# A nanobody against damage-inducible protein DinB

The binder covers a mostly helical surface of the gammaproteobacterial damage-inducible protein DinB, where nonpolar side chains lie beside a loop bearing charged residues. It is a 117-residue nanobody, numbered sequentially along its chain. All structures and binding outcomes here are computed, and none is measured.

Target sequence: MQFAKAFQYKKWANRNLLDYGEQQFSKLPESDGTFFIRILNHTTVVDSLFISRILGEPEKYRGDNTVETPTLSALRDTMNLNDSWLVHYAESAS

Starting nanobody: EVQLVESGGGLVQPGGSLRLSCVGSGRTLSDYFMGWYRQAPGQEPEFLARIMPGVGITYADSVKGRFTISRDLAKSTVYLQMDYLKPEDTAVYYCNAVSAFSPERAWGQGTQVTVSS

The two are predicted to dock like this:
Amino acid sequence: MQFAKAFQYKKWANRNLLDYGEQQFSKLPESDGTFFIRILNHTTVVDSLFISRILGEPEKYRGDNTVETPTLSALRDTMNLNDSWLVHYAESAS
Amino acid sequence: EVQLVESGGGLVQPGGSLRLSCVGSGRTLSDYFMGWYRQAPGQEPEFLARIMPGVGITYADSVKGRFTISRDLAKSTVYLQMDYLKPEDTAVYYCNAVSAFSPERAWGQGTQVTVSS
């Protein structure tokens, strides 16, 4: 189950990064907060492209991030949805 | 398990518009990546649109600019606004839900759209 464990670790790591960001967000300069969110948002974009490919559906983006920077709350919701789906996919594919 | 019911199909002249609705029950739609497919007789199902929260909406090239997917989570409803309809759009239209927490897919029963003079 090394395939599924990699996605389980990623989900855990993402949740811990988001929790850390919530604790520190008001203490960061605006540019550092934006950079933090956009780094994590990059992973959601890549994950969403991967999910579309698994579903056999067209991919929307050729790039690696979105124009708009999401709120931390919106980012958390998206990462949770994508990570949870990928964990279950990996468990069923193993 | 989510149950999906499509409505709003019918007969429309070329160039016309229709708005399809897909009402979900059993589970909240926020736990799903919602989308639309269609199938004409004797053809494979065709992807039309998918909402991927955070990254946005993907459309098939054949409908881009003419169709618009949207959702109202409070009403547990997904919509497909179809404009500038062509005879080639004649098909049964299916709402589709991909669970964000399992690989399962759910489909509605479909609603017929017929574009003809």
């Amino acid at each position: 189950m090394q395939f599924a464990k990699a996605f389980q670790y990623k989900k855990w790591a993402n949740r811990n990064l988001l929790d850390y960001g919530e604790q520190q967000f008001s203490k960061l300069p605006e540019s550092d907060g934006t950079f933090f969110i956009r780094i994590l948002n990059h992973t959601t974009v890549v994950d969403s492209l991967f999910i579309s490919r698994i579903l056999g559906e067209p991919e929307k983006y050729r790039g690696d991030n979105t124009v708009e920077t999401p709120t931390l709350s919106a980012l958390r919701d998206t990462m949770n949805l994508n990570d949870s789906w990928l964990v279950h996919y990996a468990e069923s594919a193993s | 398990e989510v149950q999906l019911v499509e409505s709003g199909g019918g007969l429309v002249q070329p160039g016309g518009s229709l708005r399809l609705s897909c009402v979900g029950s059993g589970r909240t739609l926020s736990d799903y990546f919602m989308g639309w497919y269609r199938q004409a007789p004797g053809q494979e199902p065709e992807f039309l649109a998918r909402i991927m929260p955070g990254v946005g909406i993907t459309y098939a090239d054949s409908v881009k600019g003419r169709f618009t997917i949207s959702r109202d989570l409070a009403k547990s409803t997904v919509y497909l606004q179809m404009d500038y309809l062509k005879p080639e759009d004649t098909a049964v239209y299916y709402c589709n839900a991909v669970s964000a927490f399992s690989p399962e897919r759910a489909w509605g029963q479909g609603t017929q759209v017929t574009v003809s003079s």

At the start, binder F33 in CDR1 rests on target I51, L81 and W85. CDR2 reaches target V45, S48, I51 and Y61, while CDR3 lies along target L55, L81, W85 and H88. Binder Y37, F47 and R50 gather around target E57. Every substitution is in the binder, and the starting design is the first running best.

## Trial 1: G56R

With G56R in CDR2, computed binding goes down sharply. The glycine only grazes target K60 and Y61, and the variant has no reliable pose. A long, positive side chain may be hard to accommodate here, near a target lysine. The starting design stays.

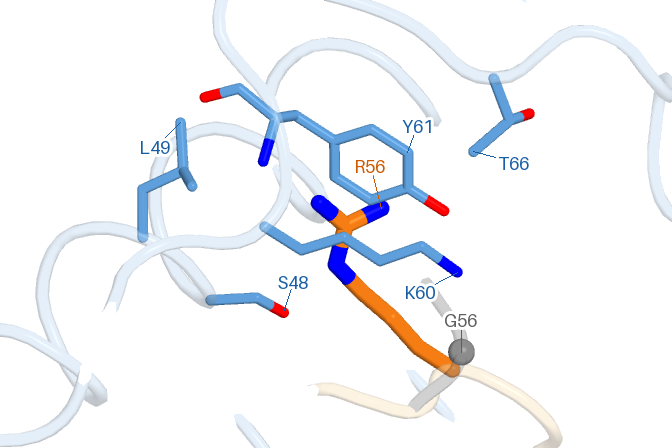
G56R overlaid on the earlier pose near target K60 and Y61, with the old side chain gray, the new one orange and target residues blue. Dashes in these pictures mark polar contacts in a single prediction; the text goes by what most predictions agree on, which may be fewer bonds.

## Trial 2: G54E and G56E

G54E and G56E, both in CDR2, are strongly disfavored by the calculation. Binder G54 lightly touches target T66 and T78, and G56 target K60 and Y61. The variant cannot be placed with confidence. Two carboxylates could be costly to shield from water, though their effects are not separated. Neither is kept.

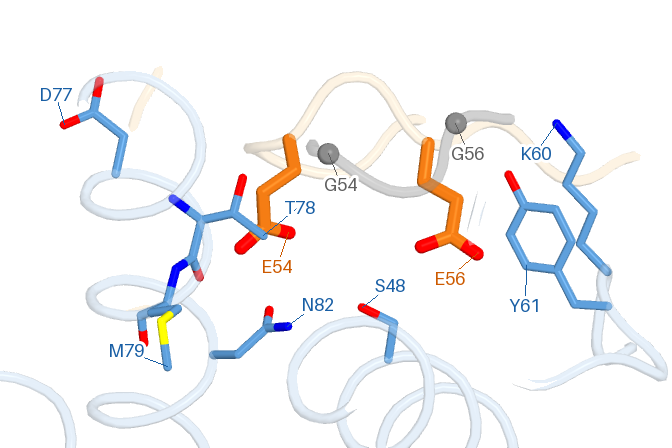
G54E and G56E overlaid on the earlier pose near target K60, Y61, D77 and T78.

## Trial 3: T58W, S99M and S102Q

Combining T58W in CDR2 with S99M and S102Q in CDR3 gives what is expected to be a much weaker binder. Binder T58 packs against target P58, and both serines make backbone hydrogen bonds with target W85. No dependable pose emerges. All three side chains grow, so crowding is plausible, and the set is dropped.

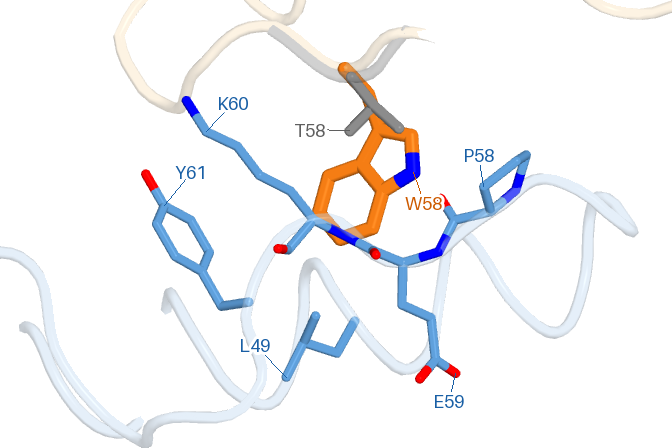
T58W overlaid on the earlier pose near target P58, E59 and K60.

## Trial 4: R50Y and V55Y

R50Y and V55Y in CDR2 send computed binding far down. Binder R50 forms a salt bridge with target E57, while V55 sits against target V45, S48 and Y61. Tyrosine cannot supply the charge at 50 and is much bulkier than valine at 55. Either could matter, but the pose is too uncertain to tell. Both are discarded.

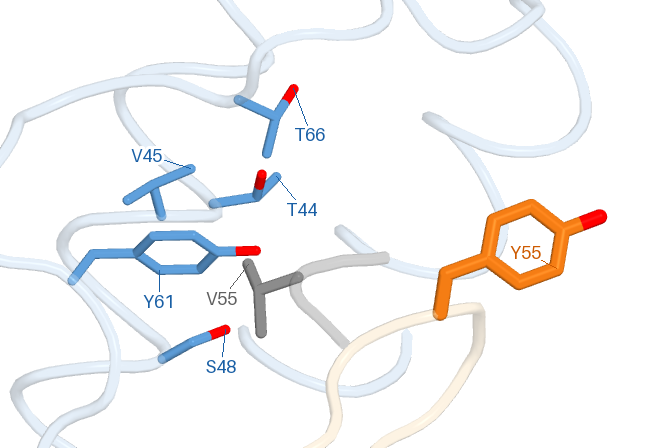
V55Y overlaid on the earlier pose near target V45, S48 and Y61.

## Trial 5: V98I and R105S

The CDR3 pair V98I and R105S is heavily disfavored by the calculation. Binder V98 packs against target L55 and W85, and R105 both leans on that leucine and hydrogen-bonds to its backbone. Serine probably lacks the reach, and isoleucine may disturb the packing, but no trustworthy pose is available to check. The starting design remains the running best.

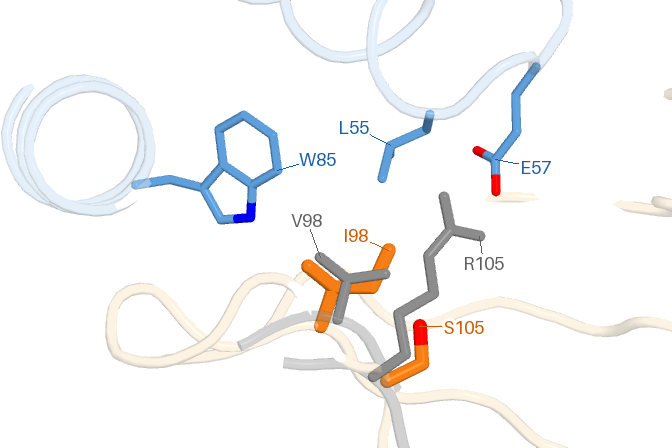
V98I and R105S with target L55, E57 and W85.

## Trial 6: I57L and T58A

With I57L and T58A in CDR2, computed binding goes up. Binder I57 grazes target K60, whereas L57 has no steady contact. A58 gives up the threonine's packing on target P58 and just reaches target E59.

Elsewhere, binder F101 gains target N80, F33 loses target I51, and the hydrogen bonds from binder S99 to target W85 and binder R105 to target L55 disappear. These contacts do not explain the gain. Both substitutions enter the running best.

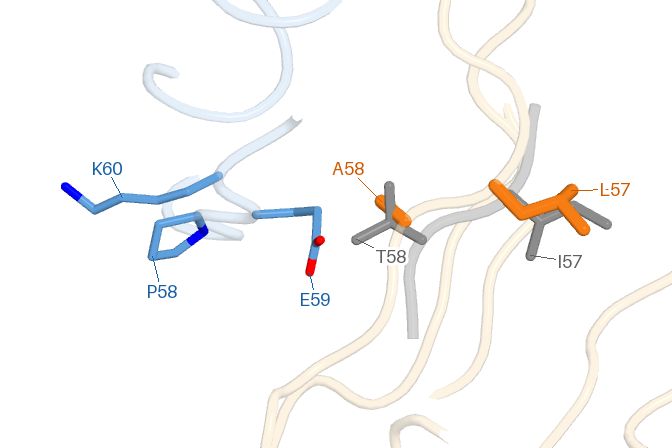
T58A and I57L with target P58, E59 and K60.

## Trial 7: G54S, F101Y and S102G

G54S in CDR2, together with F101Y and S102G in CDR3, is expected to make a far weaker binder. S54 turns a light contact into hydrogen bonds with target S48 and the backbone of target T44. Y101 keeps target S84 and a backbone hydrogen bond with target H88, but loses the phenylalanine's packing on target N80 and L81. G102 gains a backbone hydrogen bond with target W85, and the bonds from binder S99 and R105 return.

The lost packing may contribute, but the contacts do not account for so large a drop. Added hydrogen bonds are no guarantee of a predicted gain, and the set is not kept.

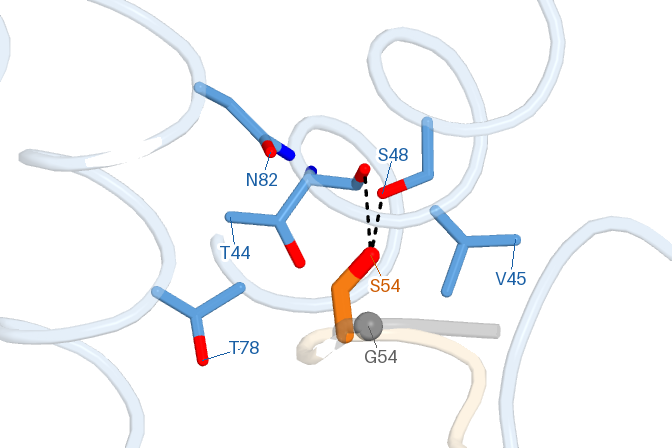
G54S with target T44, V45, S48 and T78.

## Trial 8: P53G, G54S and V55Q

The calculation favors P53G, G54S and V55Q, consecutive substitutions in CDR2. Binder P53 has a backbone hydrogen bond with target S48 and packs on target T78, while G53 only brushes target D77, T78 and L81. S54 now settles against target A74 and D77, hydrogen-bonding with D77 and T78. Position 55 leaves target V45, S48, L49 and Y61, and the glutamine lies against target P70, A74 and T78.

Binder L57 and Y59 gain backbone hydrogen bonds with target R62 and E59, respectively. Binder F33 recovers target I51, although F101 loses target N80. Replacing rigid proline with glycine may let the polar tip of the loop reach its new partners. All three are carried forward, with the credit shared.

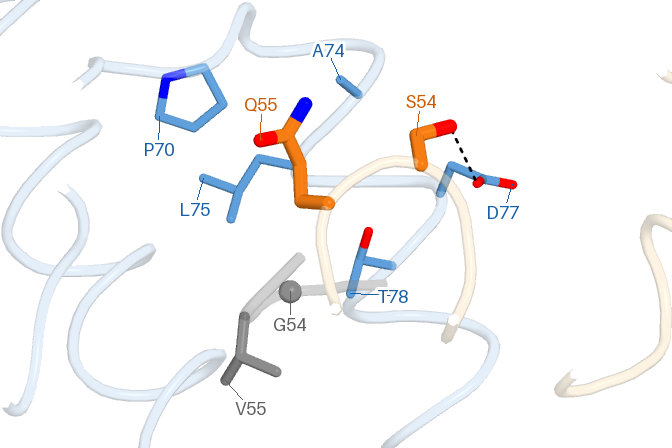
V55Q and G54S near target P70, A74, D77 and T78, with the old binder laid onto the new pose.

## Trial 9: S102G

S102G alone leaves computed binding about level. Serine and glycine both skim target H88, though neighboring binder P103 loses its packing on that histidine. The hydroxyl at this CDR3 position appears to add little. The running best keeps serine.

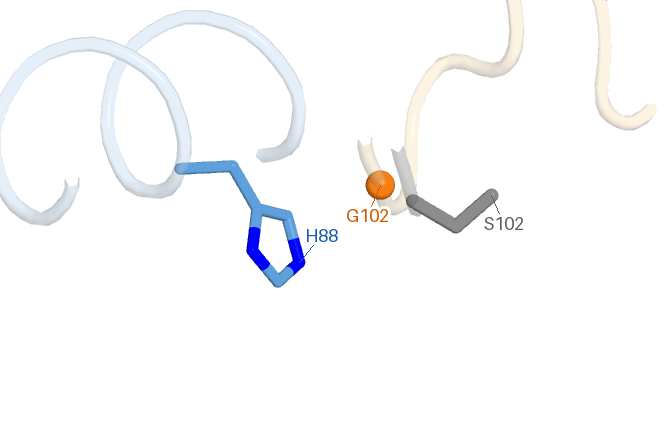
S102G beside target H88.

## Trial 10: S99N

For S99N in CDR3, the calculation shows no clear preference. Either residue makes only marginal contact with target W85, so the amide seems to find no useful partner. It is not adopted.

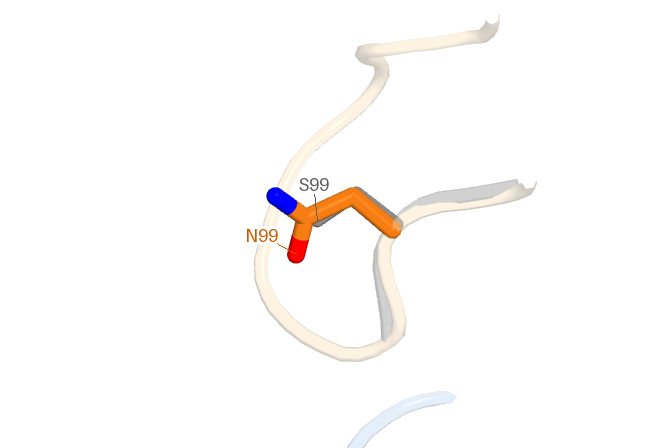
S99N, with no target residue close enough to be drawn.

## Trial 11: S54P, A58T and A100P

S54P and A58T in CDR2, with A100P in CDR3, bring computed binding down. P54 still packs on target A74 and D77 but loses the serine's hydrogen bonds. P100 packs on target S84 and W85, giving up target L81 and the backbone hydrogen bond with W85. Proline has no backbone NH to donate, which may matter at both sites.

Binder T58 gains a hydrogen bond to target S52, and binder K64 and R105 gain salt bridges with target E59 and E57. However, binder R71 loses its salt bridge with target D77, F101 leaves target L81, and P103 leaves target H88. The running best stands.

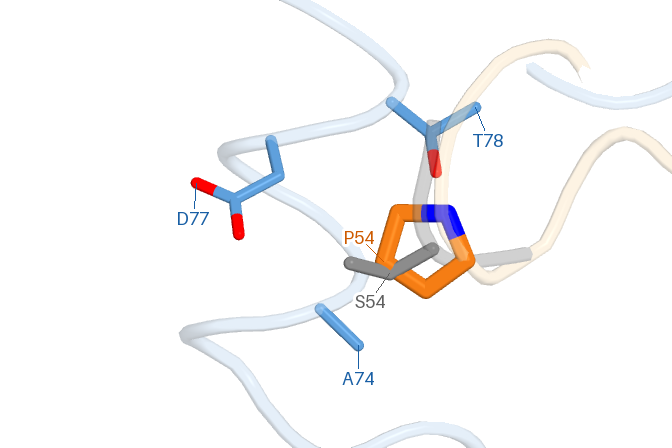
S54P with target A74, D77 and T78.

## Trial 12: L57I, F101Y and S102G

After L57I in CDR2 and F101Y and S102G in CDR3, computed binding is essentially unchanged. I57 lacks the leucine's backbone hydrogen bond with target R62, and binder Y59 loses its bond with target E59. Y101 packs on target L81 and S84 as phenylalanine does, and G102 still skims target H88.

The same CDR3 pair accompanies a large drop in trial 7, so its effect may depend on the surrounding design. None of the three is retained.

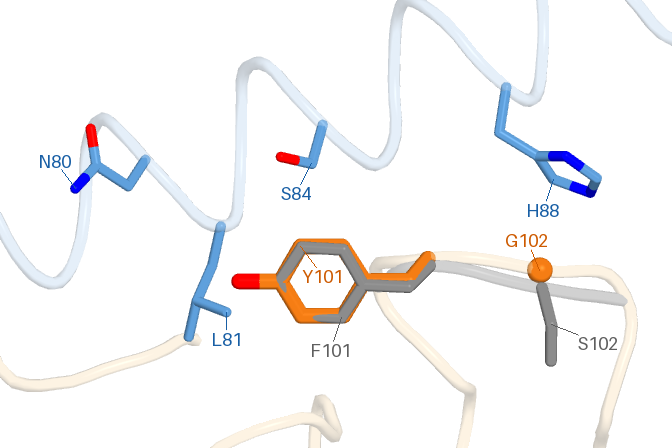
F101Y and S102G with target N80, L81, S84 and H88.

## Trial 13: R50Y and M52Y

R50Y with M52Y in CDR2 is expected to yield a much weaker binder. The pair removes the arginine that pairs with target E57 and replaces a flexible methionine lying on target S48, I51 and S52 with a rigid ring. No reliable pose results. As in trial 4, the missing charge is a suspect but is not tested alone. Both are rejected.

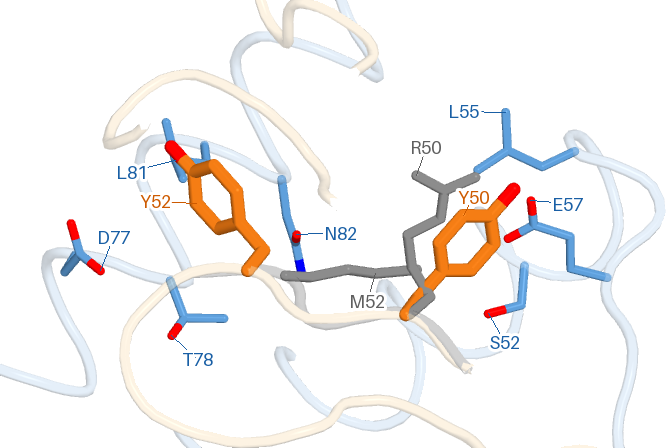
M52Y and R50Y overlaid on the earlier pose near target S52, L55, E57 and L81.

## Trial 14: R50L, F101W and P103A

R50L in CDR2, plus F101W and P103A in CDR3, makes computed binding fall steeply. Leucine cannot form the salt bridge with target E57, tryptophan enlarges the ring that rests on target L81 and S84, and alanine replaces the proline against target H88. The pose is unresolved. Loss of R50 is again the common thread, and the running best is unchanged.

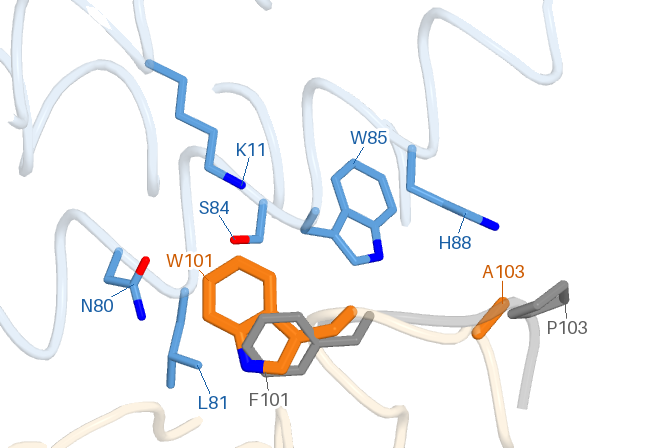
F101W and P103A overlaid on the earlier pose near target L81, S84, W85 and H88.

## Trial 15: S30A

S30A in CDR1 is neither favored nor disfavored by the calculation. Both residues only just reach target L81, suggesting that this position is peripheral. Serine stays.

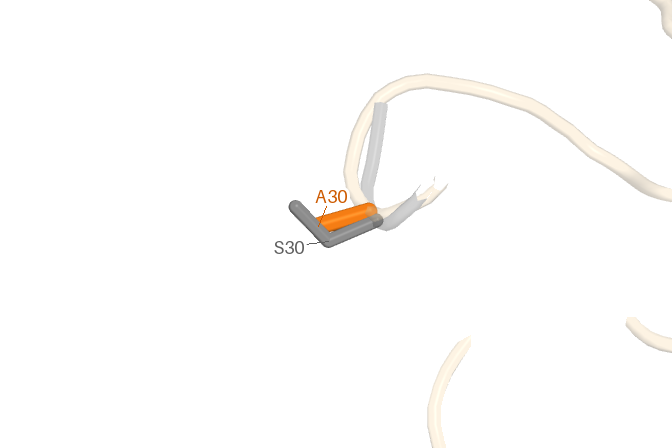
S30A, with no target residue near enough to be drawn.

## Trial 16: G56L

G56L in CDR2 raises computed binding. Where glycine only brushes target S48 and T78, leucine packs against target V45 and T78. It plausibly fills space against the methyl groups of valine and threonine without burying a charge, unlike the arginine and glutamate tried on the earlier loop.

Binder Q55 gains a hydrogen bond to target N41, and binder F47 and A58 gain packing on target P58 and E59. Binder S54 loses some of its contacts with target A74, D77 and T78. L56 joins the running best.

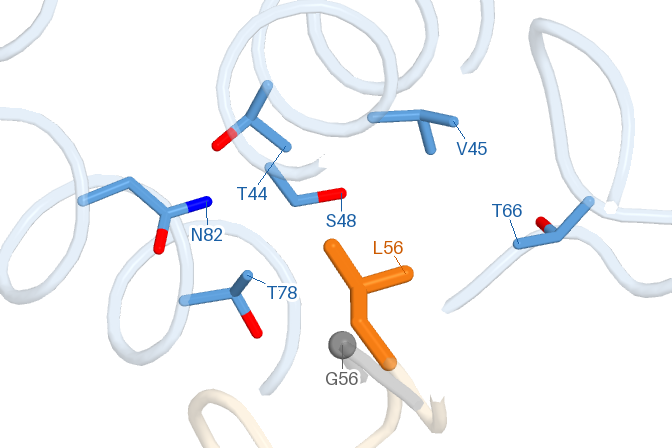
G56L with target V45, S48, T66 and T78.

## Trial 17: F33W and L56K

F33W in CDR1 and L56K in CDR2 are sharply disfavored by the calculation. Binder F33 sits on target I51, L81 and W85, and L56 on target V45 and T78. The variant has no credible pose. Tryptophan may overfill the first site, or lysine may bring an unwelcome charge to the second. Neither is kept.

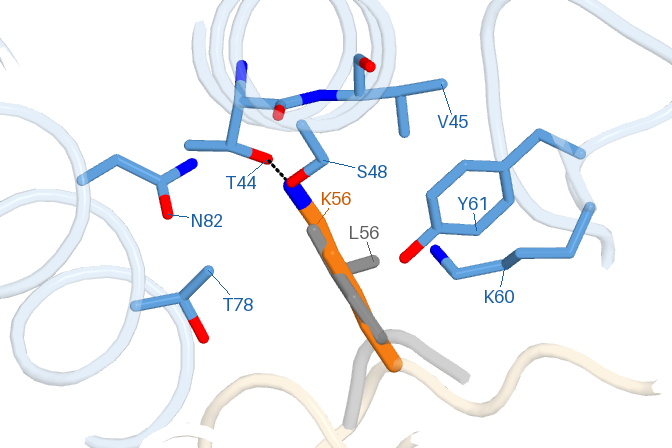
L56K overlaid on the earlier pose near target V45, S48 and T78.

## The resulting design

The overall best is the design from trial 16, carrying P53G, G54S, V55Q, G56L, I57L and T58A, all in CDR2. It is expected to be a far stronger binder than the start, and its interface is predicted with confidence.

Final nanobody: EVQLVESGGGLVQPGGSLRLSCVGSGRTLSDYFMGWYRQAPGQEPEFLARIMGSQLLAYADSVKGRFTISRDLAKSTVYLQMDYLKPEDTAVYYCNAVSAFSPERAWGQGTQVTVSS

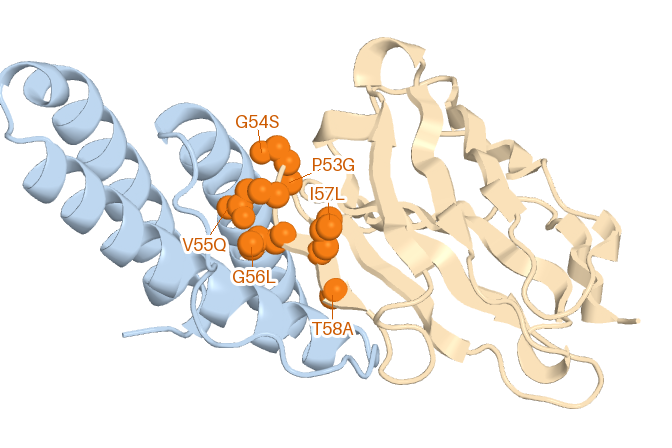
The final complex, with the target pale blue, the binder pale orange and side chains that differ from the start as orange spheres.

## What this target wants

The predictions favor nonpolar cover for the helices. Binder F33 lies on target I51, L81 and W85, M52 on target S48, and A100 and F101 on target L81, with A100 also joined backbone to backbone with target W85. Leucine at binder 56, against target V45 and T78, is the only substitution that improves computed binding by itself.

Around this core, the favored design pairs binder R50 and Y37 with target E57, binder R71 with target D77, and binder D61 with target K60. Its CDR2 has glycine at 53, a small polar serine at 54 by target D77, a glutamine at 55 reaching target N41, and leucine and alanine at 57 and 58. Binder positions 30, 99 and 102 tolerate the modest changes tried singly.

The predictions argue against charge at binder 56, replacing R50, proline at 54 or 100, and larger aromatics at 33, 52, 55 or 58. Apart from G56R, these warnings rest on combined substitutions, so each is tentative.